The target is the barrier-to-autointegration factor-like protein of Diabrotica virgifera virgifera.

Target sequence: MSGPTQVHENFVSEPMGLKPVTKLAGIGETLGKRLVAAGFEKAYAVLGQFLFLKKDEEHFRDWLKSTCLANSKDSSACWECLNEWCSKFLFDTNNTKIPRTSDKPTDKHENFVIEPLGEKLVTELPGIGKVHGKRLVDAGFDKAYVVLGKFLLLKKDRGLFRKWLEETCSVSSKGSLDCWNYLYDYCTNFV

Starting antibody Fv, with heavy chain (HC) and light chain (LC) each numbered sequentially: VH: EVQLQQSGAELVRPGSSVKISCKGSGYTFKRNTMNWVKQRPGQGLEWIGQILLSNGSTNYNGKFKGKATLTADKSSSTAYMQLSSLTSEDSAVYFCASALGEYFSKFYFWGQGTSVTVSS VL: DIVLTQSPASLTVSLGQRATISCRASESLEFLDFSLLHWYQQKPGQPPKLLIYRADSLKSGIPARFSGSGSRTDFTLTINPVEADDVATYYCQQSLKLPYTFGGGTKLEIK

The two are predicted to dock like this:
Amino acid sequence: MSGPTQVHENFVSEPMGLKPVTKLAGIGETLGKRLVAAGFEKAYAVLGQFLFLKKDEEHFRDWLKSTCLANSKDSSACWECLNEWCSKFLFDTNNTKIPRTSDKPTDKHENFVIEPLGEKLVTELPGIGKVHGKRLVDAGFDKAYVVLGKFLLLKKDRGLFRKWLEETCSVSSKGSLDCWNYLYDYCTNFV
Amino acid sequence: EVQLQQSGAELVRPGSSVKISCKGSGYTFKRNTMNWVKQRPGQGLEWIGQILLSNGSTNYNGKFKGKATLTADKSSSTAYMQLSSLTSEDSAVYFCASALGEYFSKFYFWGQGTSVTVSS
Amino acid sequence: DIVLTQSPASLTVSLGQRATISCRASESLEFLDFSLLHWYQQKPGQPPKLLIYRADSLKSGIPARFSGSGSRTDFTLTINPVEADDVATYYCQQSLKLPYTFGGGTKLEIK
Repeated sequence: MSGPTQVHENFVSEPMGLKPVTKLAGIGETLGKRLVAAGFEKAYAVLGQFLFLKKDEEHFRDWLKSTCLANSKDSSACWECLNEWCSKFLFDTNNTKIPRTSDKPTDKHENFVIEPLGEKLVTELPGIGKVHGKRLVDAGFDKAYVVLGKFLLLKKDRGLFRKWLEETCSVSSKGSLDCWNYLYDYCTNFV
Repeated sequence: EVQLQQSGAELVRPGSSVKISCKGSGYTFKRNTMNWVKQRPGQGLEWIGQILLSNGSTNYNGKFKGKATLTADKSSSTAYMQLSSLTSEDSAVYFCASALGEYFSKFYFWGQGTSVTVSS
Repeated sequence: DIVLTQSPASLTVSLGQRATISCRASESLEFLDFSLLHWYQQKPGQPPKLLIYRADSLKSGIPARFSGSGSRTDFTLTINPVEADDVATYYCQQSLKLPYTFGGGTKLEIK
């Protein structure tokens, strides 16, 4: 199939912000209502699931099928839409154009807020050291973007995200707050 | 690391205009806003307005509509504020400050300030 | 516009003591489960410097003797212990609604 739809092109042209799920390619009114009923009102929540599943096409499309009864064509369109969007806004360093030339250790928060997340390791997140990072990896969260996925699935809620992070990797209260603050500011800039 | 460098002090006459610049280095202003803040001698801080550097869109404090005009040059990472019809009430230090996005902004980085003195 | 009222306007403390600065907002500053209130320090002849954001988050590089608390309409900046380098004016700022507004400032001096 040549060329993406106009819905696809519109979605990948800019940060998604608070767009409803019906702005995603493959998600029309019917599927959108089913996603809302399942707790997925905003496109960023579906992005959260996509990242949580580590961008895996088979698992994401299976999730869409089970959650909103998406057919093969629609689930493929949605995955491709999110995959291209992420390529442009979370993994493409050309979108930041923010050079950092200091040799001094840089504040983790400032680094992540001004750079695309890319394939950064979970230990590069503010508040997450080597010990806590290993626990996150053991729980299946090896990349910072997977943790971002969880943050989005929790709808950016500070209390819920911090509780989950503390329970999952035993990070301190200060560490969980630092991580949440970074992810919130990161989303303001990139999502 | 990130620096906001403002243009130098201005001594100007009532009724004239002045244009203050704020140049960023250490990052580009793609998704950031440049905000402008007024501080009269011995007094507090007033937010004047902001400009989104990616597309030039602005939001103004209504108190400064008609007084301040915000513009930006994308290629040089420079924001500008023009103050018109100057009176003694405009004598102040003016700061630029960068923030992430248009809403819910806190000001991470500040310029050194530009003193404007309106004298008859 | 959201009005921020700081108290006291001026505060004199001895080295090593606790300083407490209050900011009261004319309406709630809550968004989701956090508050959009920020604290700045301004030393004479310098621009403001961000200390605390979203009421209780310490900016990187700021000493842990600075802390923020409060929610909704009532917020507090605490400096404990106060050091000589803390002589400055402190401002709160809200970012819930445009126009962004600042409190009137609190001048801290050491006796």

All structures and binding effects here are computed rather than measured, and they could be mistaken.

What does HC Thr28Asn do in CDR-H1? The edit is predicted to be beneficial. Threonine hydrogen-bonded to the backbone of target Thr96 and Lys97, whereas asparagine rests against target Phe190. The loop may sit better beside that ring, and this design becomes the baseline.

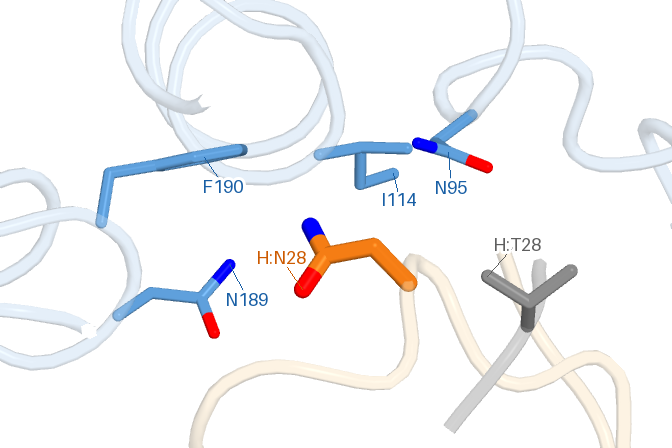
HC Thr28Asn near target Ile114, Asn189 and Phe190, with the old side chain gray, the new one orange and the target's residues blue. Each close-up shows one of several predicted models, with close polar atoms joined by dashes; only those that persist from model to model count as bonds in the text.

How do HC Tyr27Leu, HC Leu100Gln and LC Arg54Leu fare together? They are predicted to be deleterious, and the binder docks differently. LC Arg54, in CDR-L2, lay against target Trp180, hydrogen-bonded to Asn181 and formed a salt bridge with Asp185. Leucine cannot make those polar bonds and ends up by target Leu160 and Lys163. HC residue 100 trades target Asp185 and Asn189 for a hydrogen bond to Arg158, while HC residue 27 loses its faint contacts. The lost salt bridge is a plausible cause, though untested alone.

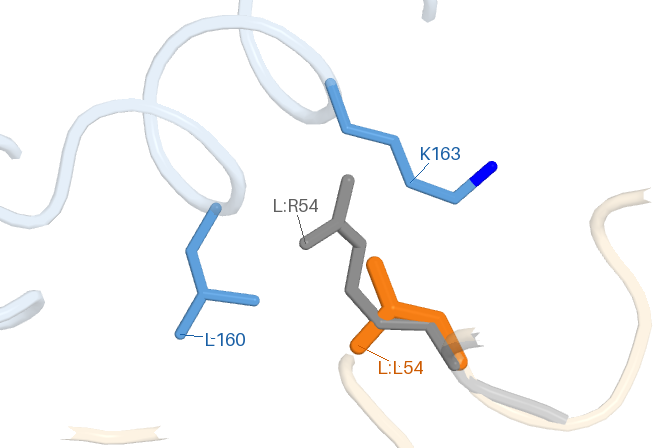
LC Arg54Leu with target Leu160 and Lys163.

What about HC Arg31Thr and Gly101Leu with LC Ser57Thr and Ser60Lys? This step is predicted to be strongly deleterious, leaving no reliable placement. HC Arg31 reached target Pro15, Asn189 and the Thr188 backbone, probably too far for threonine. HC Gly101 grazed target Thr188, and LC Ser57 and Ser60 hydrogen-bonded to target Asn181 and Asp107. Larger residues could crowd any of those three sites.

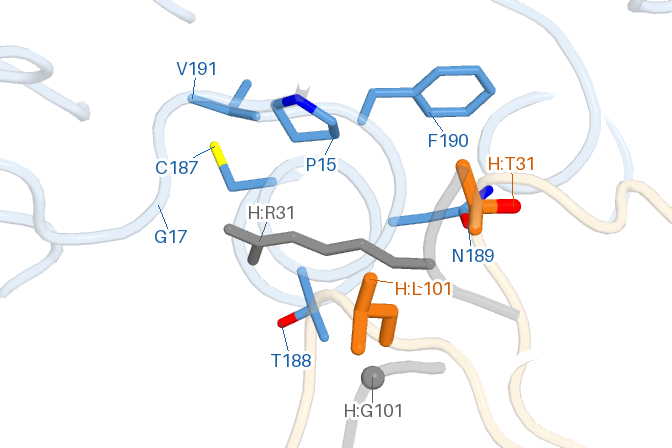
HC Arg31Thr and Gly101Leu near target Pro15, Thr188 and Asn189.

Suppose we try HC Gly26His with LC Phe34Leu and Ser60Thr? The prediction is strongly deleterious, with no dependable binding mode. LC Phe34, in CDR-L1, nestled against target Arg158, Trp180 and Tyr184, a patch that should suit a flat ring better than leucine. The other edits share suspicion, since they enlarge HC Gly26 beside target Ile98 and LC Ser60 at target Asp107.

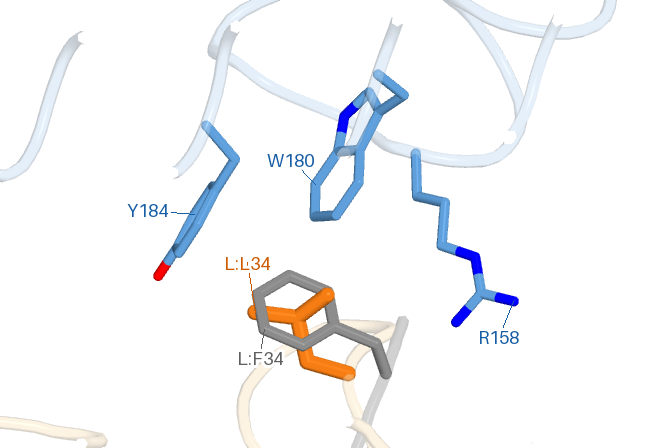
LC Phe34Leu with target Arg158, Trp180 and Tyr184.

What follows from LC Leu32Ile, Asp56Tyr and Ser60Gly? These are predicted to be strongly deleterious, and the docking becomes uncertain. Tyrosine lacks the charge that paired LC Asp56 with target Arg158, and glycine lacks the hydroxyl LC Ser60 offered target Asp107. Those losses seem likelier causes than changing LC Leu32, which only brushed target Lys155 and Lys156.

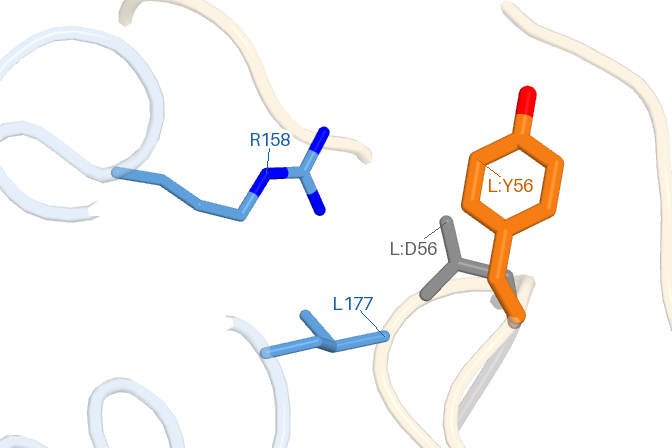
LC Asp56Tyr with target Arg158 and Leu177.

How does the baseline respond to HC Tyr27Ile with LC Phe31Gln and Phe34Arg? The effect is predicted to be strongly deleterious, with no trustworthy complex. Three rings go at once: HC Tyr27 lightly met target Ile98 and Ile114, LC Phe31 skimmed target Tyr184, and LC Phe34 occupied the neighbouring patch. Arginine there might also repel target Arg158.

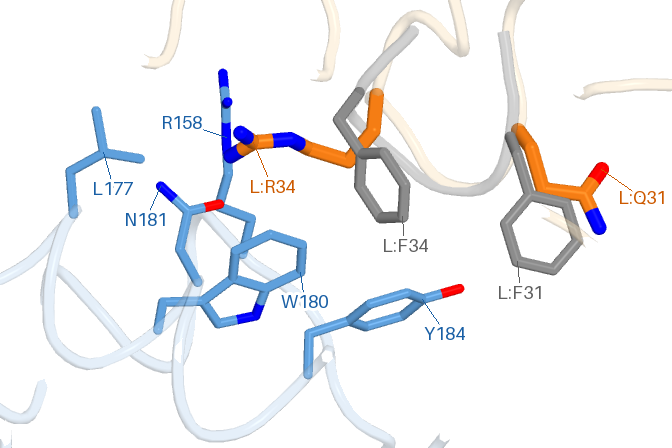
LC Phe34Arg and Phe31Gln near target Arg158, Trp180 and Tyr184.

What does LC Asp33Ser do alone? It is predicted to be strongly deleterious, leaving the binder's position unresolved. Although the aspartate sat near the like charge of target Asp157, it also lay against Arg158 and hydrogen-bonded to the backbone of Arg158 and Gly159. On this baseline, those bonds may outweigh the repulsion.

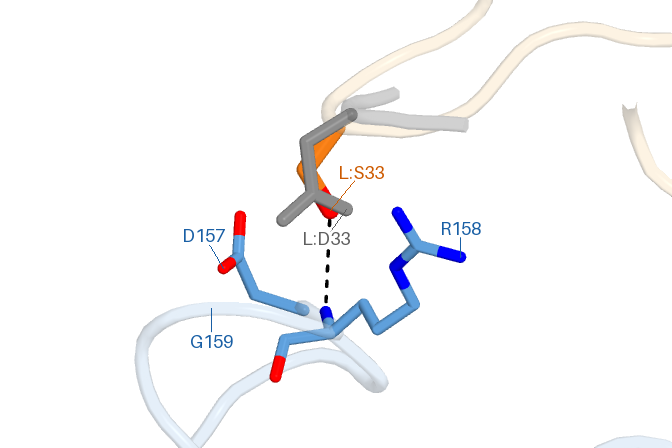
LC Asp33Ser with target Asp157, Arg158 and Gly159.

And HC Tyr108Arg, in CDR-H3? This edit is predicted to be strongly deleterious, with no convincing placement. Tyrosine hydrogen-bonded to target Asp185. Arginine would seem a reasonable partner for that acid, so the contacts do not explain the result.

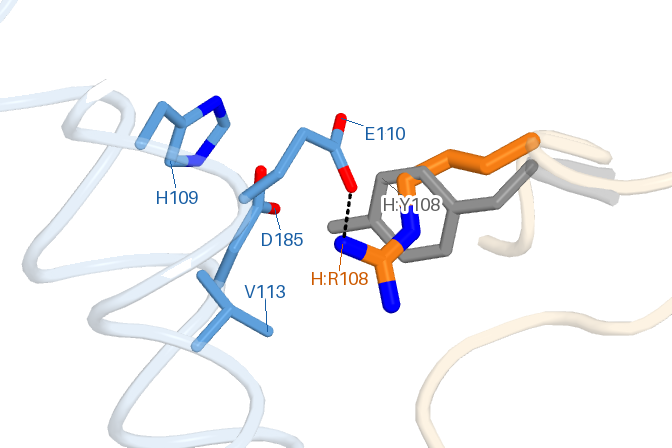
HC Tyr108Arg with target His109, Glu110 and Asp185.

What happens with LC Leu32Glu in CDR-L1? It is predicted to be beneficial and joins the baseline. Leucine skirted target Lys155 and Lys156, while glutamate makes no lasting contact, and LC Asp33 loses its bond to the target Arg158 backbone. Longer-range attraction to the lysines could help, but no direct contact accounts for the gain.

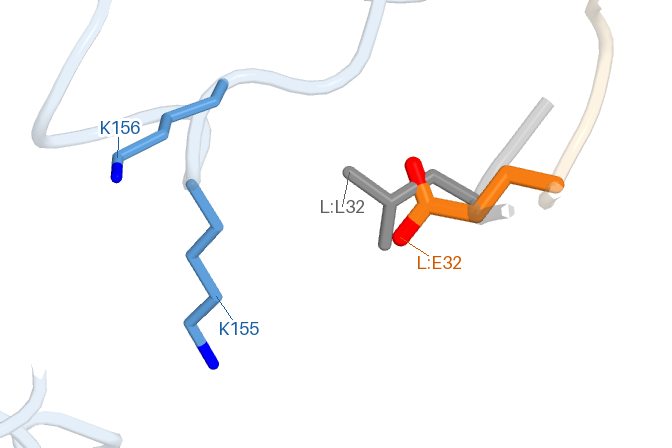
LC Leu32Glu with target Lys155 and Lys156.

Now what of HC Tyr108Ser with LC Phe34Leu, Arg54Tyr and Asp56Ser? The set is predicted to be strongly deleterious, and no clear binding mode emerges. It removes the salt bridges to target Asp185 and Arg158, the LC ring beside target Trp180, and the HC ring against target His109 and Phe112. With so much changed, no single loss can be blamed.

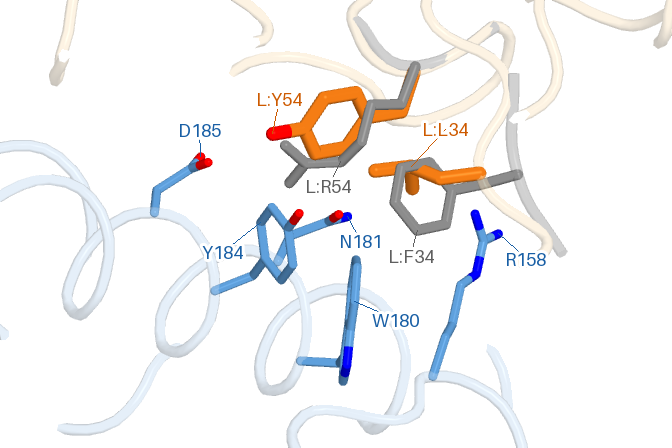
LC Phe34Leu and Arg54Tyr near target Arg158, Trp180 and Asp185.

Where do HC Tyr27Asn and LC Arg54Asn, Ser57Asn and Ser60Thr lead? Their predicted effect is strongly deleterious, with the docking in doubt. HC Tyr27 had leaned on target Ile114, and LC Ser60 only grazed target Thr106. LC Arg54 and Ser57 both hydrogen-bonded to target Asn181. Asparagine can hydrogen-bond too, but probably cannot replace arginine's reach and charge at target Asp185.

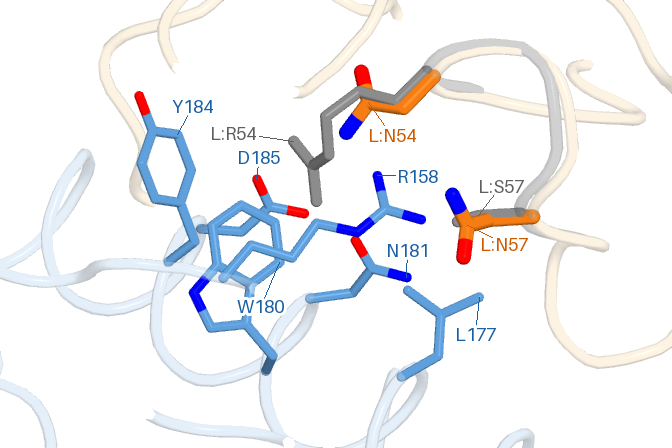
LC Arg54Asn and Ser57Asn near target Trp180, Asn181 and Asp185.

What does HC Leu53Pro change in CDR-H2? It is predicted to be neutral, so the baseline stays. Neither residue holds a steady contact with the target, which may explain the tolerance. Elsewhere, the HC Tyr108 bond to target Asp185 and the LC Lys59 salt bridge to target Glu110 disappear without evident cost.

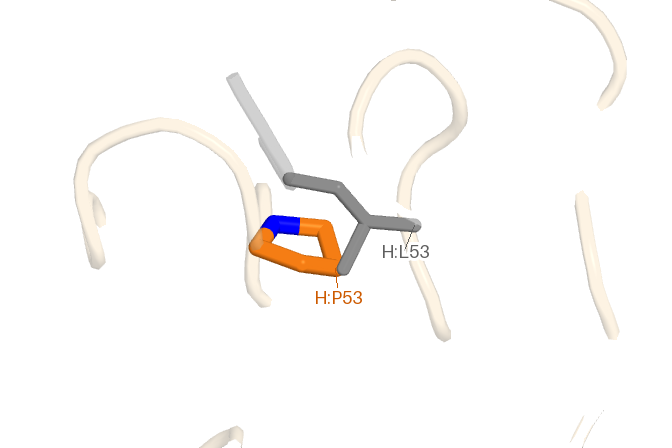
HC Leu53Pro, with no target residue close enough to draw.

How about LC Phe31Asp by itself? The edit is predicted to be strongly deleterious, leaving no credible placement. Phenylalanine made only glancing contact with target Tyr184, too little to explain this. Perhaps the ring helps shape CDR-L1, or a third consecutive acid unsettles the loop.

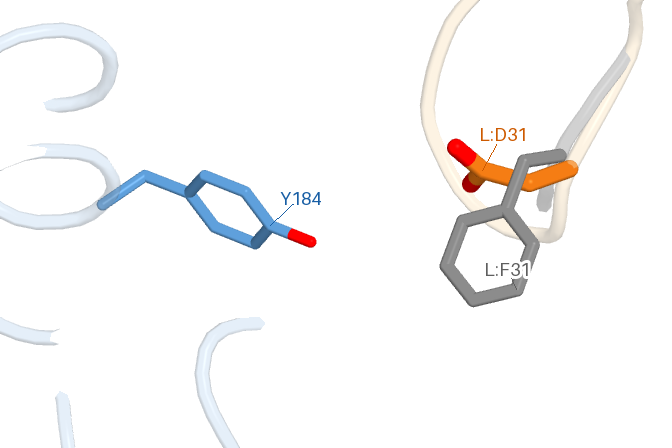
LC Phe31Asp with target Tyr184.

What if HC Phe104His, HC Tyr108Arg and LC Asp33Ser come together? The combination is predicted to be beneficial and becomes the baseline. The edited residues touch the target only lightly: HC His104 at Tyr184, as phenylalanine did, HC Arg108 at His109, and LC Ser33 at Asp157 through Gly159. Serine removes a like-charge pairing. Meanwhile, HC Asn28 and Lys30 gain backbone hydrogen bonds to target Asn189, and HC Phe29 meets target Ile114.

Two of these edits were strongly deleterious alone, before LC Glu32 arrived. That nearby acid might make LC Asp33 dispensable, but the reason for the reversal is unresolved. An edit's value can depend on its surroundings.

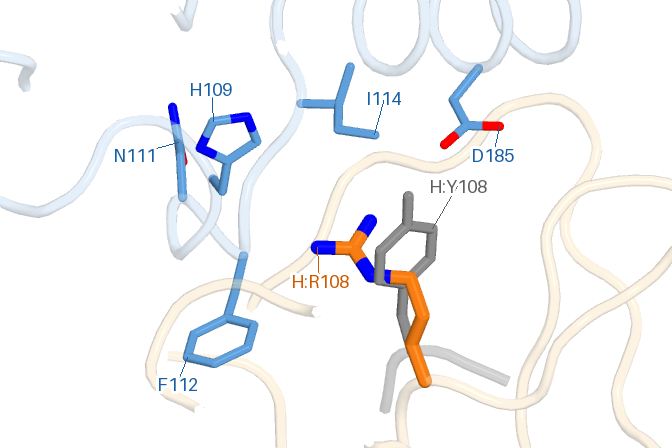
HC Tyr108Arg with target His109, Phe112 and Asp185.

What comes of LC Phe31Met, Ser33Thr and Phe34Ile? They are predicted to be strongly deleterious. LC Met31 still skims target Tyr184, but LC Thr33 loses steady contact, and LC Ile34 keeps target Trp180 and Tyr184 while losing Arg158. LC Arg54 also leaves target Trp180, and the new HC backbone bonds to target Asn189 vanish. This fits a need for the ring at LC 34, though that position never changes alone.

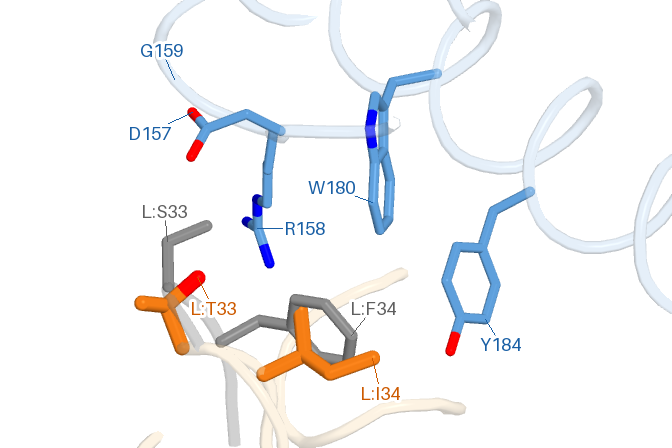
LC Phe34Ile and Ser33Thr with target Arg158, Trp180 and Tyr184.

What do HC Leu52Tyr and Ser54Gly in CDR-H2 do alongside HC Tyr103Lys and Lys106Pro in CDR-H3? The step is predicted to be beneficial, and all four are kept. None of the new residues steadily contacts the target, and proline gives up the HC Lys106 salt bridge to target Asp185. HC Tyr27 gains target Val113, while HC residues 28 to 30 lose their contacts with target Asn189 and Ile114. Altered loop shape may be responsible, since the contacts offer little explanation.

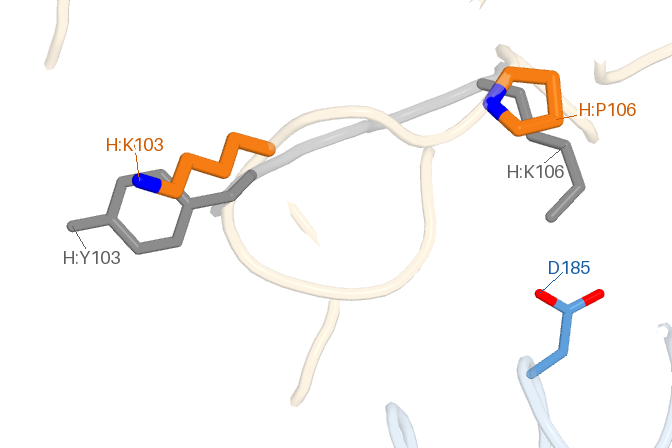
HC Lys106Pro and Tyr103Lys with target Asp185.

This design is the best overall, predicted to bind far better than the start, with moderate confidence in its interface. It carries HC Thr28Asn, Leu52Tyr, Ser54Gly, Tyr103Lys, Phe104His, Lys106Pro and Tyr108Arg, plus LC Leu32Glu and Asp33Ser.

Final sequence: VH: EVQLQQSGAELVRPGSSVKISCKGSGYNFKRNTMNWVKQRPGQGLEWIGQIYLGNGSTNYNGKFKGKATLTADKSSSTAYMQLSSLTSEDSAVYFCASALGEKHSPFRFWGQGTSVTVSS VL: DIVLTQSPASLTVSLGQRATISCRASESLEFESFSLLHWYQQKPGQPPKLLIYRADSLKSGIPARFSGSGSRTDFTLTINPVEADDVATYYCQQSLKLPYTFGGGTKLEIK

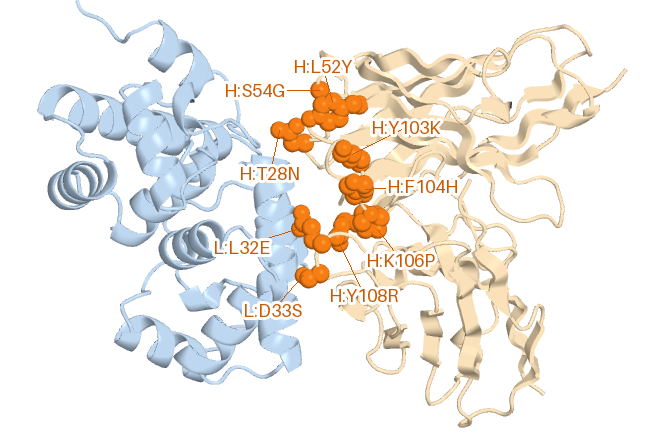
The final complex, with the target pale blue, the binder pale orange and side chains that differ from the start as orange spheres.

So what does this target want? The predictions favor gripping its helical face from Trp180 to Asn189. On the LC, that means an aromatic ring at 34 against target Arg158, Trp180 and Tyr184, arginine at 54 for target Asn181 and Asp185, and an acid at 56 for target Arg158. LC Tyr53 rests on target Asn181, while small hydroxyl side chains at LC 57 and 60 bond to target Asn181 and Asp107.

On the HC, they favor Tyr27 against target Val113 and Ile114, a long Arg31 reaching target Pro15, Thr188 and Asn189, and Leu100 against the helix. HC Arg108 bridges target Glu110 and Asp185 in the final design, but is favored only in company with other edits.

The predictions argue against an acid at LC 31 and, less specifically because the edits came in groups, against losing the LC 34 ring or the charges at LC 54 and 56. They favor keeping that core while varying the loop positions around it.